A nanobody against ketosteroid isomerase from Niastella yeongjuensis

The starting design is a 117-residue nanobody with all three CDRs and part of its framework against a loop-rich face of the enzyme. The structures and binding outcomes here are all computed, with no experiment behind them.

Target: MLKNQALIKLAYVAFNARNIDAILEVMHPEVKWPMAWGGGYANGHDEVRDYWEKQWKELDPHVTPVGFRERENGTLEVEVAQLVKDLAGNILFDGKVFHVYVINDGLLQRMEIEQ

Starting nanobody: QVQLVESGGGLVQAGDSLRLSCAASGRTNGIWYLGWFRQAPGKERERVASINLLRDTTDYADSVKGRFTISRDNAKRTLYLQMNTLKPEDTAVYYCAASEFSGVQYWGQGTQVTVSS

Predicted complex (target, then binder):
Amino acid sequence: MLKNQALIKLAYVAFNARNIDAILEVMHPEVKWPMAWGGGYANGHDEVRDYWEKQWKELDPHVTPVGFRERENGTLEVEVAQLVKDLAGNILFDGKVFHVYVINDGLLQRMEIEQ
Amino acid sequence: QVQLVESGGGLVQAGDSLRLSCAASGRTNGIWYLGWFRQAPGKERERVASINLLRDTTDYADSVKGRFTISRDNAKRTLYLQMNTLKPEDTAVYYCAASEFSGVQYWGQGTQVTVSS
Repeated sequence: MLKNQALIKLAYVAFNARNIDAILEVMHPEVKWPMAWGGGYANGHDEVRDYWEKQWKELDPHVTPVGFRERENGTLEVEVAQLVKDLAGNILFDGKVFHVYVINDGLLQRMEIEQ
Repeated sequence: QVQLVESGGGLVQAGDSLRLSCAASGRTNGIWYLGWFRQAPGKERERVASINLLRDTTDYADSVKGRFTISRDNAKRTLYLQMNTLKPEDTAVYYCAASEFSGVQYWGQGTQVTVSS
């Protein structure tokens, strides 16, 4: 639990710093990461890198974990305070969402975004 | 907050055309991405066509370029997929999807398209 929370906190710090290499170091090679393109997943490190590079050309997201809960099915739920701006600084979203992680072999393997 | 309902699927012959519709209801003012996806038996769901509402751009999977056209009617809050020159390999359940800026995604329940030779 605490080890997995530290892993996720590190990933969010790296994401907010746009440090893709640092994020990928804590991701499973077979990671499945949801894409904002209307569904589907970026699969593996190369696709995740491509996805975030494209996203950051249009959006300026910032994520802050504010709570952690282990679900009955063994997934780790993170309550996230999320701020999304466009590149001009206009706020597009400011609110809370849940990130639900599957962690395998000490690495982030899958994430889902829930309301 | 957003409900999506697909319609227009059915059984058609190879070479035929079919138009899918996706009606959106609920709060849509945070949506920036709309798309059509499909899933054939035993395969993973794949993107077919999409609209990026921030850039007003469209994108297509290579397998459908030149045959399929995505469009929308803002007044009716409806997304369309015009599918021309259908092939048996286009057989799948087709899903409408929308994404909020938060990353939350909404999915319809799907509509079956079956293309017989």

Numbering is sequential along each chain. The binder's Trp32, Tyr33, Phe37, Ser99, Gln105 and Trp107 gather around the target loop from Met35 to Gly39, while its Asn52 and Arg55 meet target Glu58. In CDR3, Phe101 lies on target Leu59 and Leu92, Ser102 reaches Gln82 and Phe93, and Val104 rests on Gln115. Each variant is compared with the parent sequence, the best design so far.

Introducing W32M+Y33F+N52R raises the predicted affinity, and this becomes the parent sequence. Met32 keeps target Trp37 and Leu59 but lets go of Ala36, and Phe33 gives up a backbone hydrogen bond to lie on Gly38 and Gly39. Arg52 packs on target Trp37 and turns a hydrogen bond with Glu58 into a salt bridge, as binder Arg55 withdraws. That charge pairing looks favorable, but no swap can be credited separately.

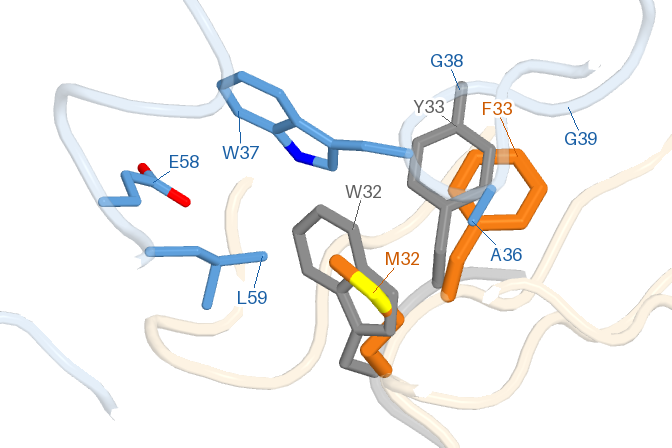
W32M and Y33F near target Ala36 to Gly39, Glu58 and Leu59, with old side chains gray, new ones orange and target residues blue. Throughout, dashed lines are the polar contacts of just the one model drawn; the text counts only contacts that most of the models share.

With F33Q+S99V, the predicted affinity holds steady, and the parent sequence stays. Gln33 moves from the target's glycines to Trp37, and Val99 trades a hydrogen bond to Ala36 for packing on Ala36 and Trp37. Binder Phe37 and Ser50 also reach Trp37, and Gln1 bonds to target Gln115, so gains may offset losses.

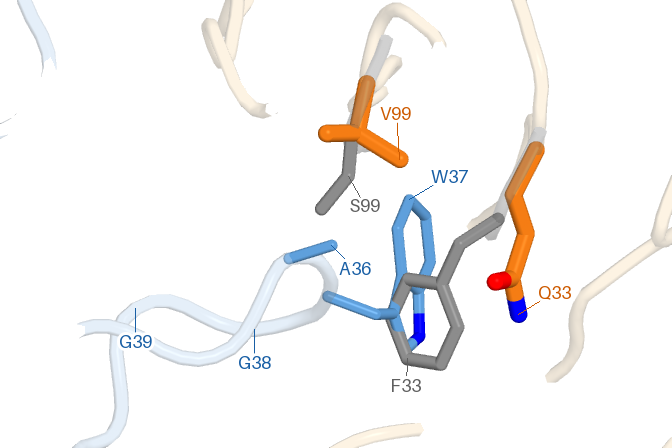
S99V and F33Q beside target Ala36 to Gly39.

If the binder acquires S99G+F101N+Y106H, the complex is expected to be far less stable. No reliable pose emerges. The swaps remove the serine that bonds to target Ala36, the ring on Leu59 and Leu92, and the tyrosine that bonds to Gln115. Polar asparagine seems a poor partner for leucines.

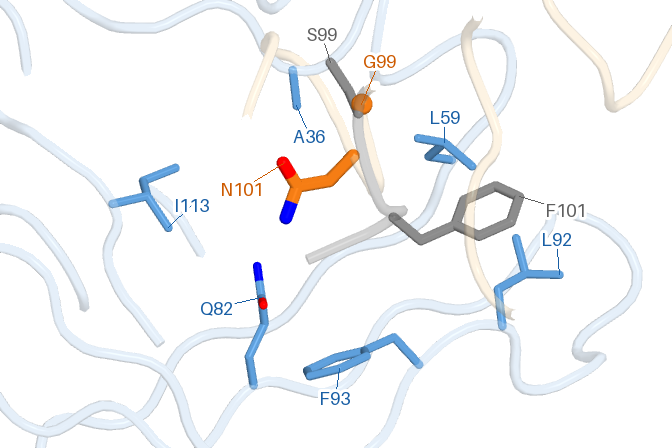
F101N and S99G laid onto the parent's pose, near target Ala36, Leu59 and Leu92.

The L54F+S102I+V104N variant is predicted to bind far worse, also without a dependable pose. Leu54 only grazed the target, whereas Ser102 held target Gln82 through its backbone and Val104 lay on Gln115. Branched isoleucine might crowd the CDR3 turn, though that is conjecture.

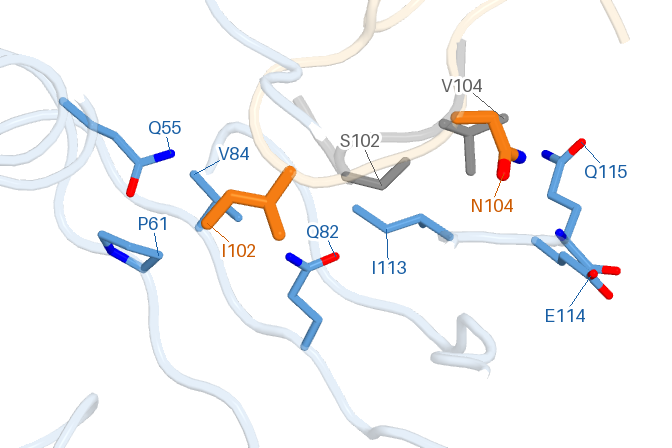
S102I and V104N laid onto the parent's pose, near target Gln82, Val84 and Gln115.

Introducing M32P+S102G lowers the predicted affinity. Pro32 keeps target Trp37 but loses Leu59, and Gly102 gives up the Gln82 hydrogen bond and most contact with Phe93. That bond used the binder's backbone, so glycine may be loosening the turn. New packing by binder Phe37 and Phe101 apparently does not compensate.

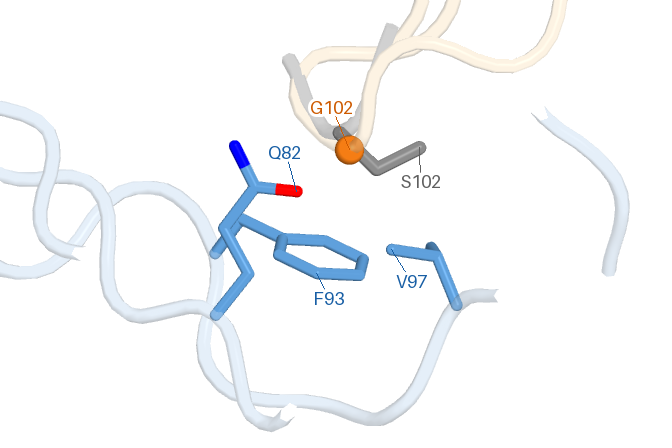
S102G beside target Gln82, Phe93 and Val97.

With S99Y+F101Y+Y106Q, the predicted affinity falls sharply, and the pose shifts. Tyr101 still lies on target Leu59 and Leu92, and Gln106 still bonds to Gln115. Tyr99, however, leaves Ala36 for Gly39, suggesting that a ring is too large for the serine's place.

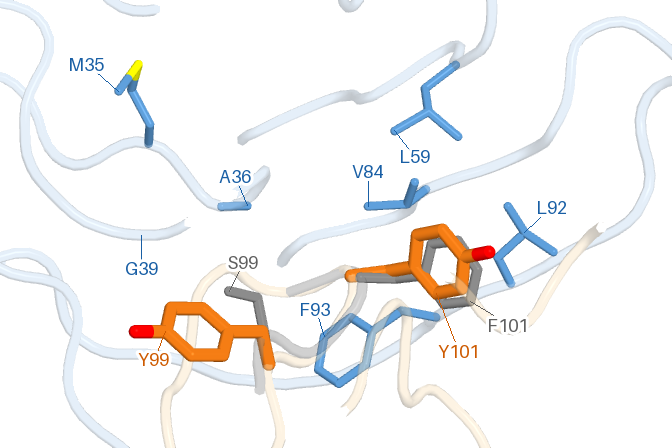
F101Y and S99Y near target Ala36, Gly39, Leu59 and Leu92.

Should the binder take on F101L+V104Y, the modelled complex becomes far less stable. Leu101 adds target Val84 and Phe93 to the leucines it touches, and Tyr104 extends from Gln115 to Glu114. Binder Tyr106 loses its bond to Gln115, but the contacts hardly explain so large a drop.

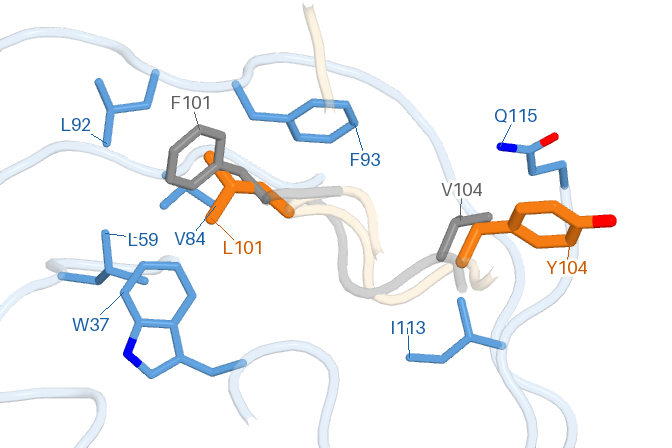
F101L and V104Y near target Leu59, Val84, Leu92, Phe93 and Gln115.

As for F33P+R55K+F101L, it is predicted to bind far worse, and no convincing pose is found. Arg55 had no stable contact to lose, so suspicion falls on removing the rings that covered the target's glycines and leucines.

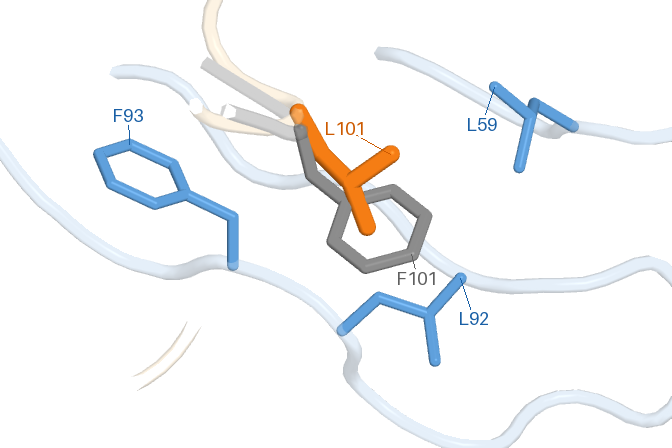
F101L with target Leu59, Leu92 and Phe93.

Introducing F33Y+F101Y+S102F greatly lowers the predicted affinity and leaves the pose uncertain. Hydroxyls are added to rings that lay on target Gly38, Gly39, Leu59 and Leu92, and a bulky ring replaces the serine beside Gln82. Crowding or a buried hydroxyl could be responsible.

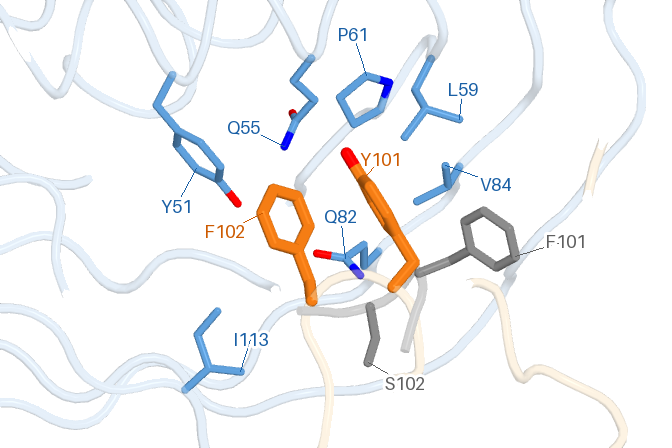
F101Y and S102F near target Leu59, Gln82 and Val84.

With F33Y+S99I+Q105E, the predicted affinity drops steeply. Tyr33 and Ile99 still pack on the target loop, but the hydrogen bonds from Ser99 to target Ala36 and from Gln105 to Met35 are gone. Glutamate cannot donate to a backbone carbonyl as glutamine can, which may be why it barely reaches the loop.

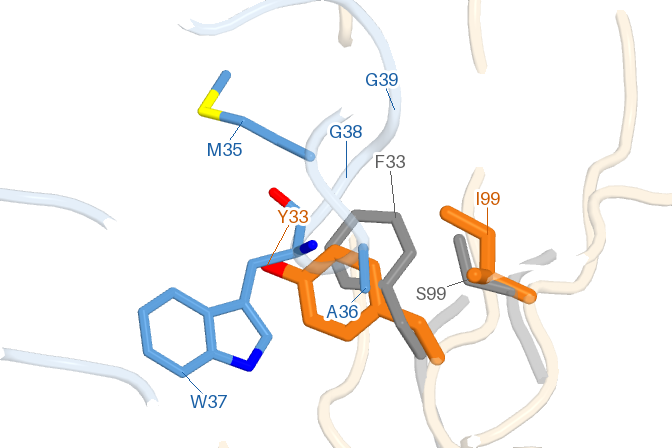
F33Y and S99I beside target Met35 to Gly39.

If the binder acquires G30K+Q105Y, the complex is expected to be far more stable, and both swaps enter the parent sequence. Lys30 reaches target Phe93, where glycine had no lasting contact. Gln105 bonded only to Met35, whereas Tyr105 bonds to the backbone of target Met35, Ala36, Trp37 and Gly39 and packs along that loop. A glycine-rich loop exposes its backbone, which should suit a flat ring with a hydroxyl. Binder Ser99 loses its packing on Ala36.

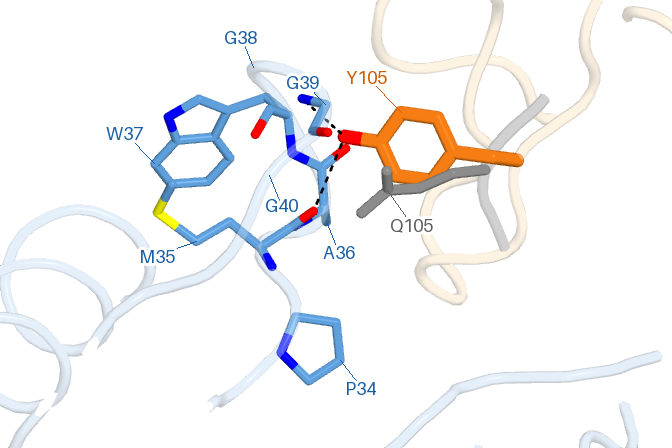
Q105Y against the target loop from Pro34 to Gly40.

The F33T variant is predicted to bind far worse. Phe33 now covers target Trp37 and Gly38, and threonine keeps only Trp37. Although binder Arg47 picks up Gly38, Tyr105 loses its Met35 bond and Trp37 packing. Since glutamine was tolerated here earlier alongside S99V, the trouble may be threonine's short, branched shape more than the missing ring.

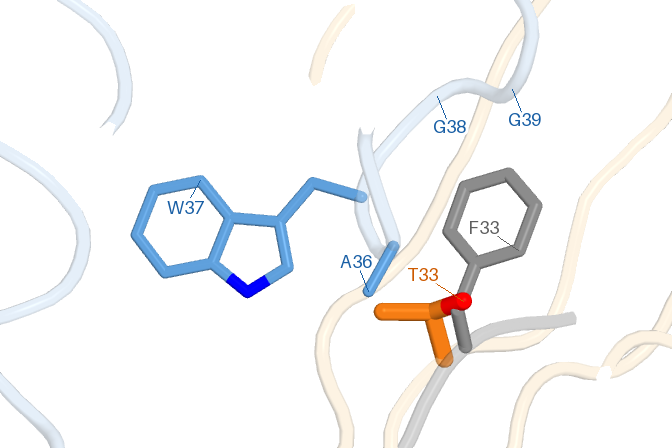
F33T beside target Ala36 to Gly39.

Introducing F33Y+G103L sharply lowers the predicted affinity, with no trustworthy pose. Gly103 only brushed target Ala36 and Ile113, but leucine could restrict the turn. The restored hydroxyl at binder position 33, beside target Trp37 and Gly38, may also contribute.

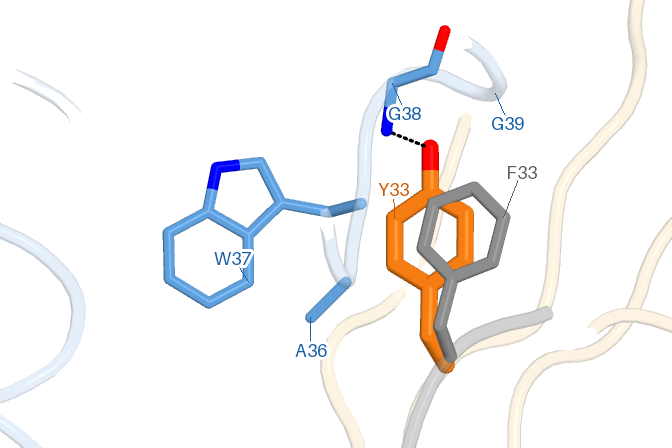
F33Y with target Ala36 to Gly39.

With K30R+G103Y+Y106F, the predicted affinity falls. Arg30 keeps target Phe93, and Tyr103 bonds to Gln55 and packs on Ala36, Leu59 and Ile113. But Phe106, lacking a hydroxyl, loses the bond to target Gln115, while binder Tyr105 loses Met35 and Met32 loses Trp37. The new contacts seem not to repay the old.

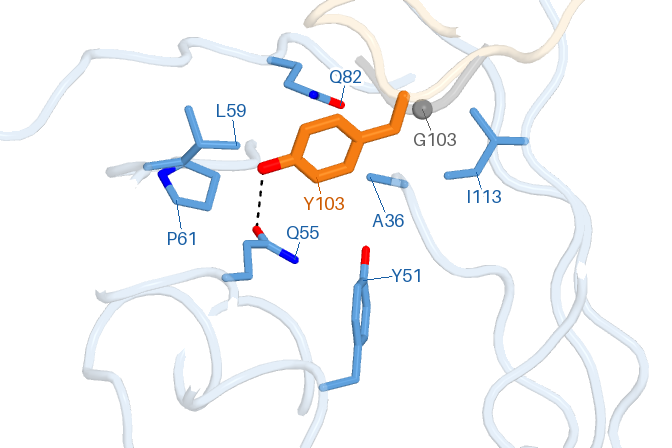
G103Y among target Ala36, Gln55, Leu59 and Ile113.

Given V104W, the modelled complex is far less stable. Tryptophan spreads from target Gln115 onto Ile113 and Glu114, yet neighboring Tyr105 loses its bonds to Met35 and Trp37. The extra bulk probably displaces CDR3, which would also fit the earlier variant containing V104Y.

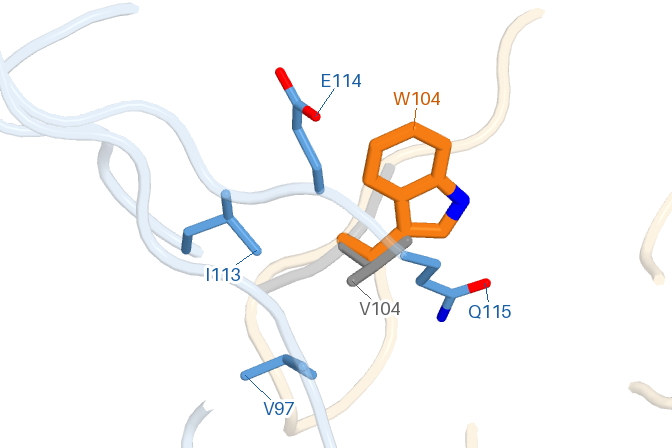
V104W beside target Ile113, Glu114 and Gln115.

As for Y105S, it is predicted to bind far worse. Serine scarcely reaches target Met35, and the tyrosine's whole network with the loop disappears, despite renewed packing by binder Met32 and Ser99. This single swap shows how much rests on Tyr105: a hydroxyl apparently needs the ring's reach and surface.

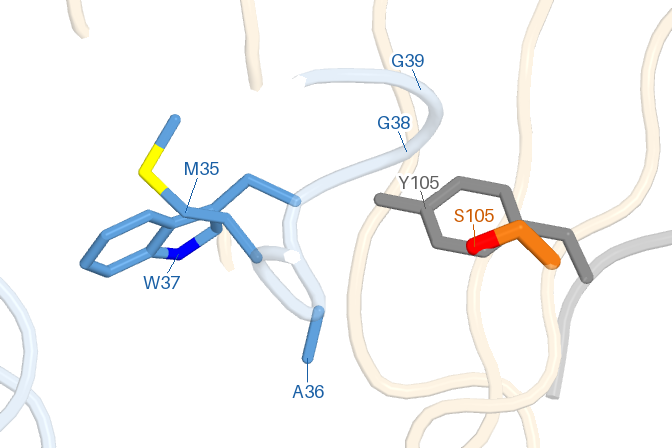
Y105S beside target Met35 to Gly39.

Introducing M32I+R55H greatly lowers the predicted affinity. Met32 packed on target Ala36 and Trp37, which isoleucine merely skims, and binder Tyr105 slips from Trp37. His55 gains packing on target Glu58 and Phe101 on Phe93, but methionine's flexible reach may matter more.

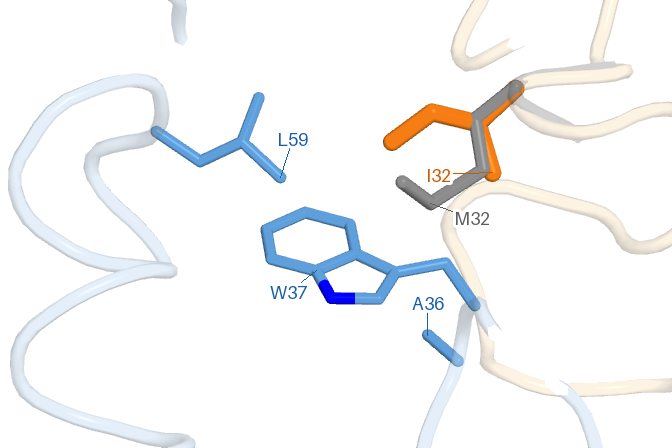
M32I near target Ala36, Trp37 and Leu59.

With A98L, the predicted affinity rises, and the swap is kept. Neither alanine nor leucine has a steady target contact, so the effect is presumably indirect, perhaps through support of CDR3. Binder Ser102 regains its bond to target Gln82, Met32 regains Leu59, and Lys30 moves from Phe93 to Leu92. Tyr105 loses packing on Trp37 but keeps its hydrogen bonds.

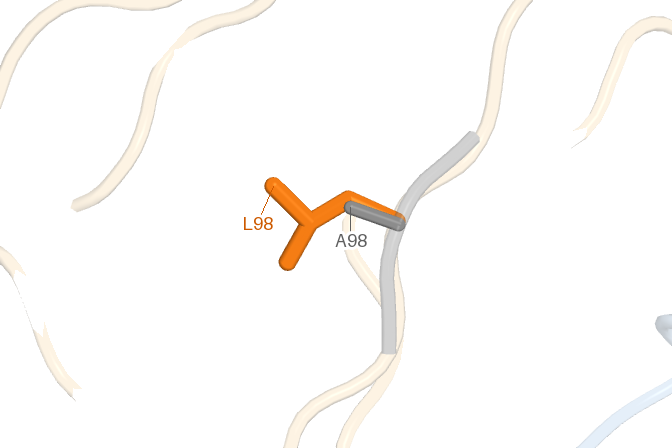
A98L, with no target residue close enough to be drawn.

The best design overall carries G30K+W32M+Y33F+N52R+A98L+Q105Y. It has a confidently modelled interface and is predicted to bind far better than the start.

Final nanobody: QVQLVESGGGLVQAGDSLRLSCAASGRTNKIMFLGWFRQAPGKERERVASIRLLRDTTDYADSVKGRFTISRDNAKRTLYLQMNTLKPEDTAVYYCALSEFSGVYYWGQGTQVTVSS

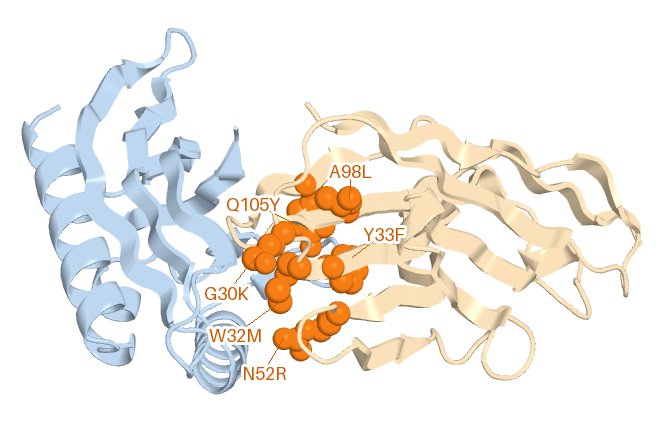
The final complex, with the target pale blue, the binder pale orange and side chains that differ from the start as orange spheres.

The predictions chiefly favor a binder that engages the exposed backbone of the target's Met35 to Gly39 loop. Tyrosine at binder position 105 does this best, with Met32, Phe33 and Phe37 packing around the loop and a compact residue at 99. They also favor Arg52 against target Glu58, Phe101 on the hydrophobic patch of Leu59, Val84 and Leu92, Lys30 at its edge, and Ser102 beside Gln82, although these positions changed only in combination. Leucine at 98 appears to help without touching the target.

The computed results argue against a short side chain at 105, threonine at 33 and tryptophan at 104. Less certainly, they discourage replacing Phe101, adding bulk at 102 or 103, and removing the hydroxyl of Tyr106 that bonds to target Gln115. Added contact is not predicted to pay when it disturbs the hydrogen bonds between Tyr105 and the target loop.